# Design review: an antibody Fv against a bacterial oxidoreductase delta subunit

This site asks a binder to handle several kinds of chemistry at once. Its helices expose flexible, nonpolar methionines beside a charged lysine, while nearby loops and a strand present polar groups that need hydrogen-bond partners once water is displaced. The target is the delta subunit of a bacterial 2-oxoacid:acceptor oxidoreductase of the pyruvate/2-ketoisovalerate family.

Target sequence: MPRPVFNGEKCKACEMCVQACPKKILELGETFNGKGYNIVRCQDEAACIGCMMCAKMCPDSVIEIHK

Starting Fv: VH: EVQLVESGGGLVQPGGSLRLSCAASGFTFRDYWMNWVRQAPGKGLEWVGEISRGTSPMTTHYAESVKGRFTISRDDSKNSLYLQMNSLKTEDTAVYYCARLITGRGGDGGFFMYFDPWGQGTTVTVSS VL: DIVMTQTPLSLSVTPGQPASISCKSSQSLLHSNGNTFFNWVLQKPGQSPQRLIYEVSNRASGVPDRFSGSGSGTDFTLKISRVEAEDVGVYYCMQLLGPTTFGQGTKLEIK

Folding the sequences together gives this model.
Amino acid sequence: MPRPVFNGEKCKACEMCVQACPKKILELGETFNGKGYNIVRCQDEAACIGCMMCAKMCPDSVIEIHK
Amino acid sequence: EVQLVESGGGLVQPGGSLRLSCAASGFTFRDYWMNWVRQAPGKGLEWVGEISRGTSPMTTHYAESVKGRFTISRDDSKNSLYLQMNSLKTEDTAVYYCARLITGRGGDGGFFMYFDPWGQGTTVTVSS
Amino acid sequence: DIVMTQTPLSLSVTPGQPASISCKSSQSLLHSNGNTFFNWVLQKPGQSPQRLIYEVSNRASGVPDRFSGSGSGTDFTLKISRVEAEDVGVYYCMQLLGPTTFGQGTKLEIK
């Protein structure tokens, strides 16, 4: 099953991926990285369809889709 | 000048293998998702597959027609994209293009995606 | 996969006359954020494809304003207000919402 995997230390909390997900399963989490940004998380991995939109839209290369 | 140049095409028998290359110049290659698209003689465009940018573990996706037979890879130190084609069939006969995925954010906060540039293509002929 | 269906597949136009190409997708290309990941691509004779229109209606750099794109959801149209000889080639619609797919292409010729 496809699922998003995050390199949280690269995240700058821009929310491009949140807006790009057609299943609306991404959100800014409560965990902060070393630079003080909230790290994006997935709230429902089972709903991921593997479309890659979040990974393609992230300007900081935070997101990969693992199958 | 931003440029993509494919090479490695040729004549091969069914069941054979061939490796295509796509040389990139004029941009920071590792920052971009890359695609292969093919065009059979006299036919339309068919997406073959994609590979993620080189700053993370590489992820690939393939059209159903080539899964298990084709492998996309990249070497960011050489600014090069590759397509390894195995178990070739006559229906794989085509011109093969590489293309860079551009993504961006529009003025209203929306997103866009397109391929730019496309390479000139390299011809693969699979025939007995 | 999302199927893209173009009509007509071939078009012969007198110079100076308008042309219209339709593309229909098997499912809506509208993303929940309001974006539509739909493009037009042109392949001129003997050349590789090049971008023409992105996100339904935005002309790529260098594309004359006689080209316009419109549509939403599943129904999209490319119009050329006055066809010129340089416009000959094959026009493809393309979606990027799912794994990339193209329409069959519409060959535009001058008669």

All structures and binding effects described here come from computation, with nothing measured. Numbering is sequential along each chain rather than following an antibody scheme. Binder residues are marked heavy-chain or light-chain, and unmarked residues belong to the target.

In the starting model, heavy-chain Glu50 forms a salt bridge with target Lys56, which is flanked by heavy-chain Trp33, Leu101 and Thr103. CDR-H3 and CDR-L1 together cover target Met16, Met53 and Met57, and CDR-H2 reaches the strand at Glu64. Each mutant is built from and compared with the current lead, initially this starting Fv.

## The central helix and neighboring strand

If heavy-chain M113I is applied in CDR-H3, binding is predicted to stay about flat. The original methionine rests against target Met53, Lys56 and Met57, whereas the shorter, branched isoleucine only grazes them. Close packing here seems dispensable, at least while the side chain remains nonpolar. The substitution is not kept.

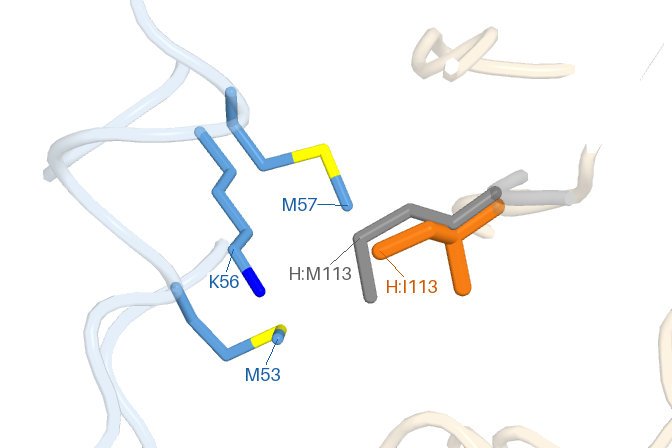
Heavy-chain M113I is shown with the old side chain in gray, the new one in orange, and target Met53, Lys56 and Met57 in blue. Here and below, any dashes link polar atoms that lie close in one sampled model; a bond that most other predictions lack is treated as absent in the text.

As for heavy-chain P57Y in CDR-H2, the mutant is predicted to bind more tightly. Proline touches only target Glu64. Tyrosine lies along Glu64, Ile65 and His66, hydrogen-bonds to Glu64 through its backbone, and also bonds to the backbone of Lys67. Replacing proline frees a backbone NH and adds a broad ring, both plausibly useful against an exposed strand. Heavy-chain Thr55 also settles against Glu64, although heavy-chain Met113 loses its packing with Lys56 and light-chain Asn33 its bond to the Gln19 backbone. This mutant becomes the current lead.

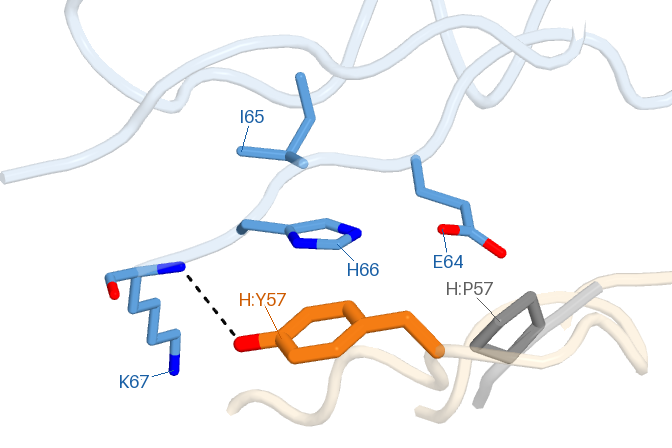
Heavy-chain P57Y is shown with target Glu64, Ile65, His66 and Lys67.

Applied together, heavy-chain W33S in CDR-H1 and heavy-chain T55Y in CDR-H2 are predicted to be strongly detrimental to binding. Tryptophan covers target Met52 and Lys56, while serine scarcely reaches the lysine. The new tyrosine trades threonine's packing and hydrogen bond with Glu64 for contact with Ser61 and a backbone-mediated bond to Glu64. Heavy-chain Glu50 and Ser52 pick up contact with Met52, evidently without compensating. Losing the indole's nonpolar surface is a likely cost, but neither substitution is tested alone. Both are dropped.

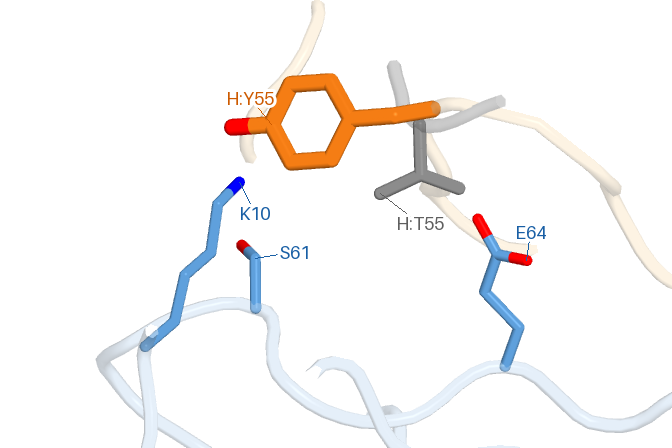
Heavy-chain T55Y is shown with target Lys10, Ser61 and Glu64.

If heavy-chain R53S in CDR-H2 and heavy-chain R105F in CDR-H3 are applied, predicted binding falls sharply. In the current lead, heavy-chain Arg53 hydrogen-bonds to target Ser61 and the backbones of Ala55, Lys56 and Cys58. Arginine suits such a helix end, where carbonyls lack their usual partners. Heavy-chain Arg105 lies against Met16 and bonds to Gln19. The mutant cannot be placed reliably on the target, so there are no new contacts to explain the decline or apportion it. The current lead stands.

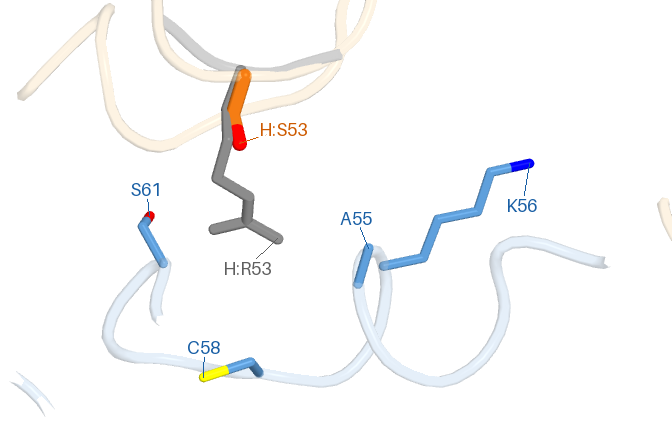
Heavy-chain R53S is shown with target Ala55, Lys56, Cys58 and Ser61.

## The methionine patch

With heavy-chain R53L and, in CDR-H3, heavy-chain F111Y, the mutant is expected to bind more loosely. Leucine still touches target Ser61 but cannot supply arginine's hydrogen bonds, and heavy-chain Ser56 and Tyr57 lose their backbone bonds to Glu64. The new tyrosine keeps phenylalanine's contacts with Met16, Gln19, Ala20 and Met57, adding hydrogen bonds to Gln19 and the Met16 backbone. The losses in CDR-H2 probably outweigh these gains, though the pairing leaves that uncertain. Neither substitution is kept.

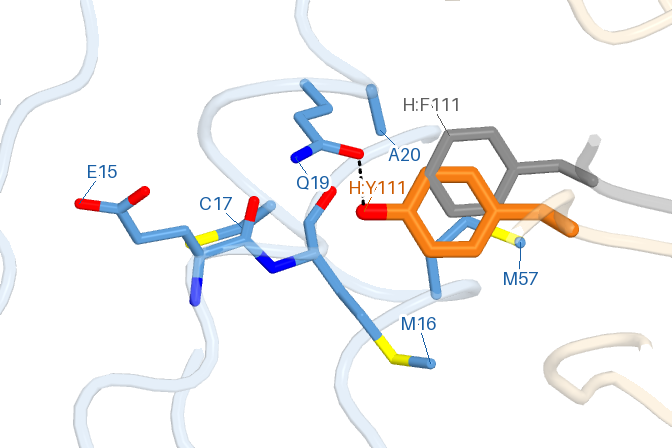
Heavy-chain F111Y is shown with target residues including Met16, Gln19, Ala20 and Met57.

Applied to the current lead, heavy-chain F111S and light-chain F37Y in CDR-L1 are predicted to benefit binding. Serine retains only the Met57 contact of the ring it replaces, while tyrosine sits against target Met53 and Met57 as phenylalanine does. Around them, light-chain His31 gains packing with Ala20, light-chain Asn33 recovers its bond to the Gln19 backbone, and heavy-chain Arg105 exchanges a bond to Gln19 for one to the Cys14 backbone. The loops may settle more favorably, but this mutant alone cannot credit either substitution. Both are carried into the new current lead.

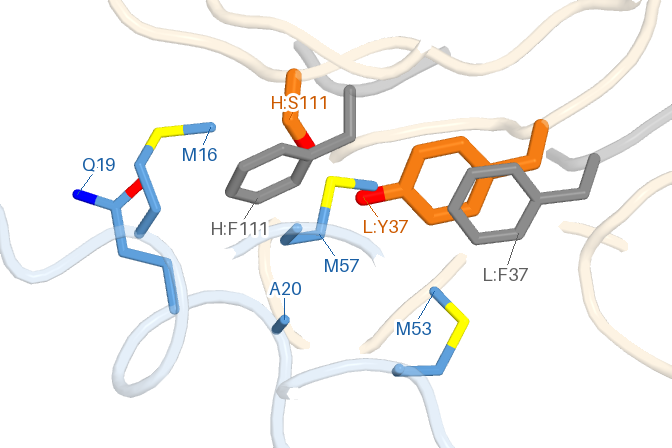
Heavy-chain F111S and light-chain F37Y are shown with target Met16, Gln19, Ala20, Met53 and Met57.

If the reversion light-chain Y37F is applied alone, computed binding goes down. Either ring contacts target Met53 and Met57, so the contacts do not explain the difference. The comparison does isolate the tyrosine hydroxyl as useful in this background, and light-chain Tyr37 stays.

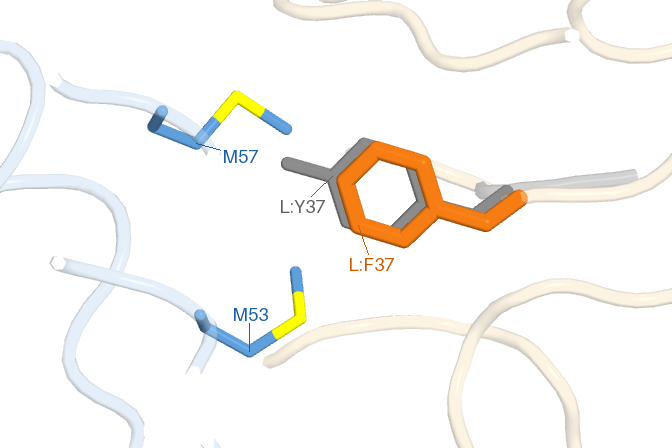
Light-chain Y37F is shown with target Met53 and Met57.

## CDR-H2 and the C-terminal strand

As for heavy-chain S56R with heavy-chain Y57L, the mutant is predicted to bind far more loosely. Both positions keep their backbone bonds to target Glu64, but arginine loses serine's additional hydrogen bond and forms no salt bridge, despite the complementary charge. Leucine packs only against His66 and gives up the bond to the Lys67 backbone. Heavy-chain Arg53 also loses its bond to Ser61. Backbone bonding alone appears insufficient along this strand, and the pair is discarded.

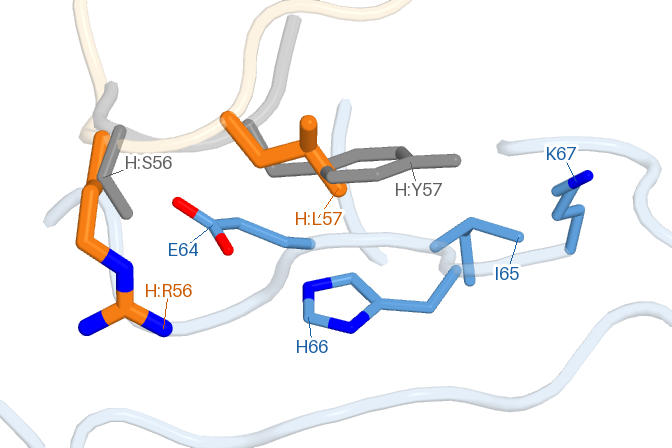
Heavy-chain Y57L and S56R are shown with target Glu64, Ile65, His66 and Lys67.

Applied alone, heavy-chain Y57S is predicted to be highly detrimental to binding. Serine merely brushes target Glu64 and His66, losing tyrosine's extended packing and its hydrogen bonds. Since serine also has a backbone NH and a hydroxyl, the advantage of tyrosine probably depends on its ring and reach, beyond the simple removal of proline. The current lead is unchanged.

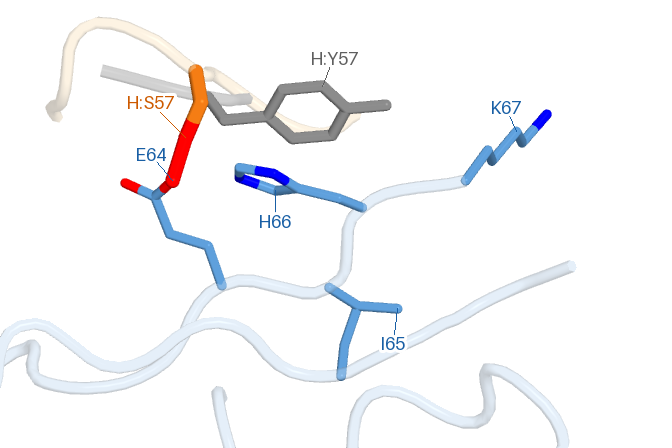
Heavy-chain Y57S is shown with target Glu64, Ile65, His66 and Lys67.

If heavy-chain Y57L is applied by itself, binding is expected to go down. Leucine preserves the backbone bond to target Glu64 and packing with Glu64 and His66, but misses Ile65 and Lys67. The bond from heavy-chain Arg53 to Ser61 again disappears. The penalty is milder than serine's, suggesting that nonpolar bulk partly replaces the ring. It is also milder than that of the double mutant, which implies that heavy-chain S56R adds its own cost there. Tyrosine is retained.

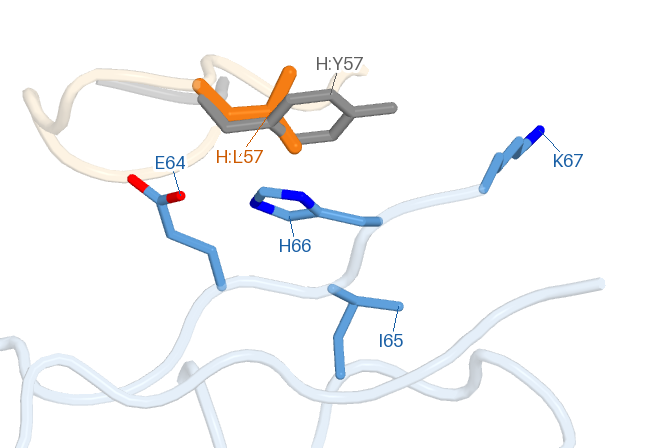
Heavy-chain Y57L is shown with target Glu64, Ile65, His66 and Lys67.

## The helical face and its margins

With heavy-chain S111I and light-chain F38V in CDR-L1, the mutant is predicted to bind much like the current lead. Isoleucine extends serine's Met57 contact to target Gln19 and Ala20, while light-chain position 38 makes no consistent target contact in either form. Heavy-chain Arg105 and Gly109 gain hydrogen bonds to Gln19, and light-chain Ser32 gains one to the Pro22 backbone. The added contacts bring no evident benefit, and neither substitution is adopted.

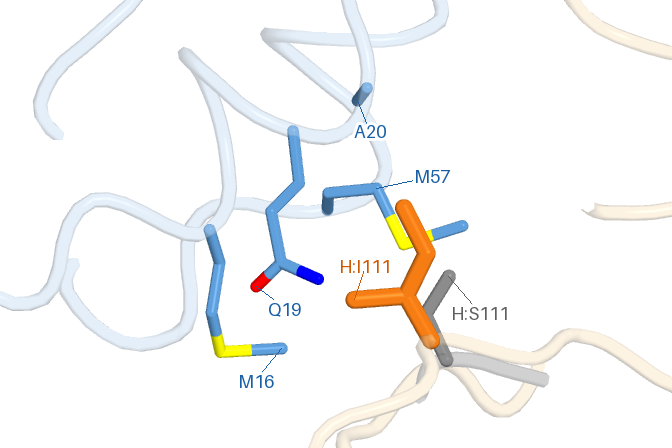
Heavy-chain S111I is shown with target Met16, Gln19, Ala20 and Met57.

Applied together, heavy-chain S56H and heavy-chain M113E are predicted to be severely detrimental to binding. In the current lead, the serine hydrogen-bonds to target Glu64 and the methionine lies against Met53 and Met57. No dependable bound arrangement emerges for the mutant, so any explanation is tentative. Burying a carboxylate among methionines should be costly, and histidine may fit poorly beside the strand. Either could be responsible, and both are dropped.

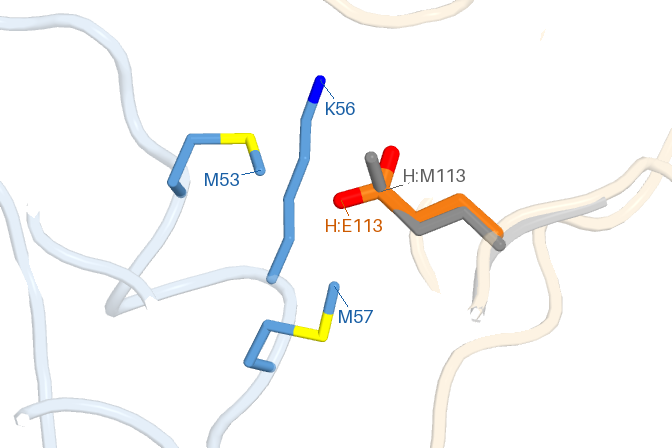
Heavy-chain M113E is laid onto the earlier design's pose, beside target Met53, Lys56 and Met57.

If light-chain F38V is applied alone, modelled binding stays roughly flat. Neither phenylalanine nor valine engages the target persistently, which fits a position outside the binding surface despite its place next to light-chain Tyr37. The current lead keeps phenylalanine.

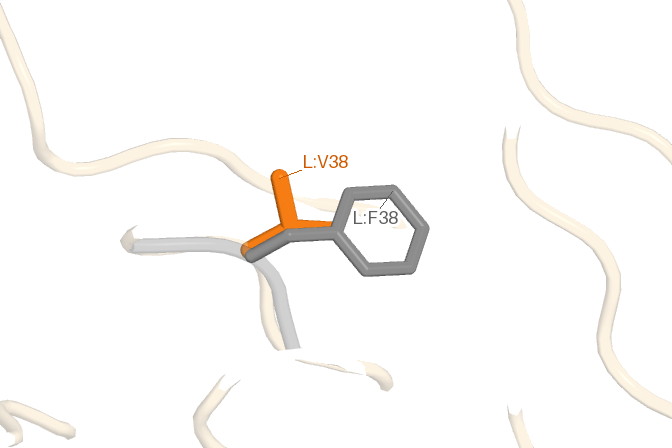
Light-chain F38V is shown with no target residue near enough to draw.

As for heavy-chain G106R with heavy-chain S111I, both in CDR-H3, predicted binding is about that of the current lead. Neither glycine nor arginine holds a contact with the target. Isoleucine again reaches Gln19, Ala20 and Met57, and heavy-chain Arg105 and Gly109 again bond to Gln19. A similar outcome with a different companion substitution suggests that extra bulk at heavy-chain position 111 offers little. The pair is not carried forward.

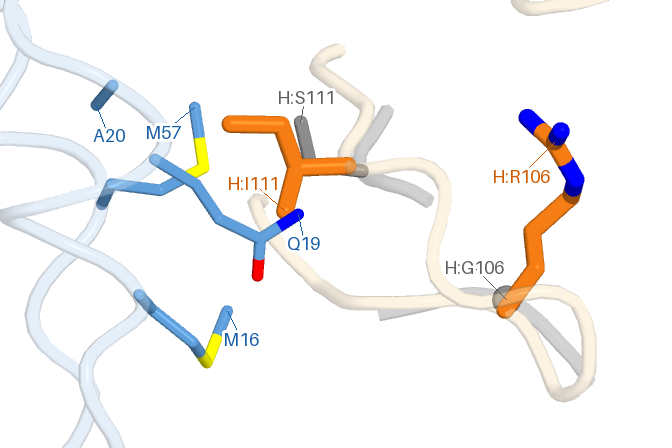
Heavy-chain S111I and G106R are shown with target Met16, Gln19, Ala20 and Met57.

Applied to the current lead, light-chain Y37F and light-chain L96F in CDR-L3 are predicted to be detrimental to binding. Light-chain position 37 still meets target Met53 and Met57, and light-chain position 96 only skims Met53 with either side chain. Heavy-chain Met113 regains contact with Lys56. These contacts do not account for the decline, but it resembles the effect of removing the tyrosine hydroxyl alone. Neither substitution is kept.

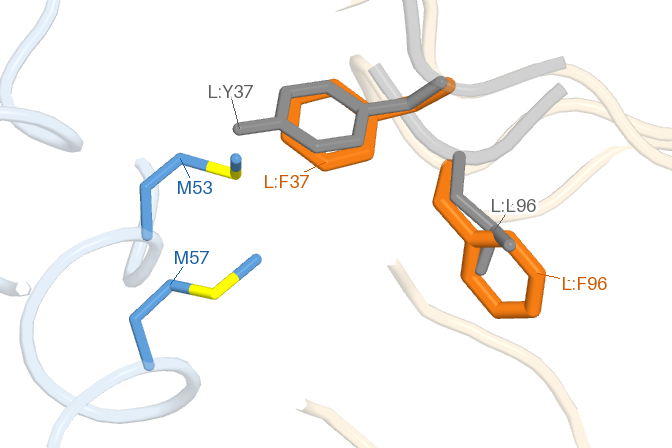
Light-chain Y37F and L96F are shown with target Met53 and Met57.

## The whole interface

The best design carries heavy-chain P57Y, heavy-chain F111S and light-chain F37Y. It is predicted to bind far better than the starting Fv, with moderate confidence in the modelled interface.

Final Fv: VH: EVQLVESGGGLVQPGGSLRLSCAASGFTFRDYWMNWVRQAPGKGLEWVGEISRGTSYMTTHYAESVKGRFTISRDDSKNSLYLQMNSLKTEDTAVYYCARLITGRGGDGGSFMYFDPWGQGTTVTVSS VL: DIVMTQTPLSLSVTPGQPASISCKSSQSLLHSNGNTYFNWVLQKPGQSPQRLIYEVSNRASGVPDRFSGSGSGTDFTLKISRVEAEDVGVYYCMQLLGPTTFGQGTKLEIK

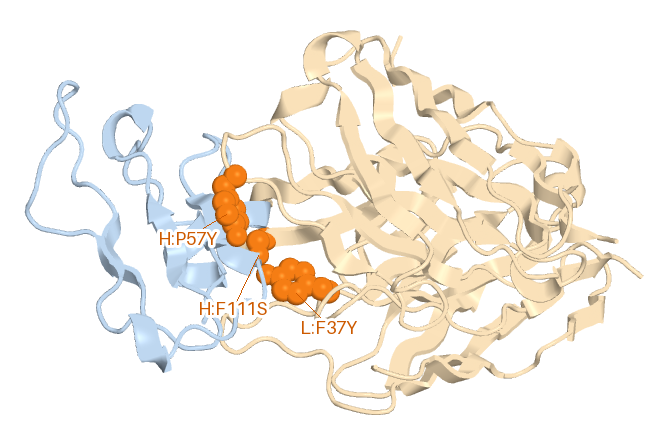
The final complex is shown with the target in pale blue, the binder in pale orange, and side chains that differ from the start as orange spheres.

Along the target strand, the predictions favor tyrosine at heavy-chain position 57, spanning Glu64 to Lys67, beside a small hydrogen-bonding residue such as heavy-chain Ser56. Over target Met53 and Met57, they favor light-chain Tyr37 and accept nonpolar methionine or isoleucine at heavy-chain position 113. Serine suffices at heavy-chain position 111.

Around target Lys56, the favored design keeps the broad ring of heavy-chain Trp33 and the hydrogen-bond donors of heavy-chain Arg53, although support for both comes only from paired substitutions. It also keeps the untested salt bridge from heavy-chain Glu50.

The predictions argue against shrinking heavy-chain Tyr57 or removing the hydroxyl of light-chain Tyr37. Less directly, they discourage bulky residues at heavy-chain position 56 and a negative charge against the methionine patch.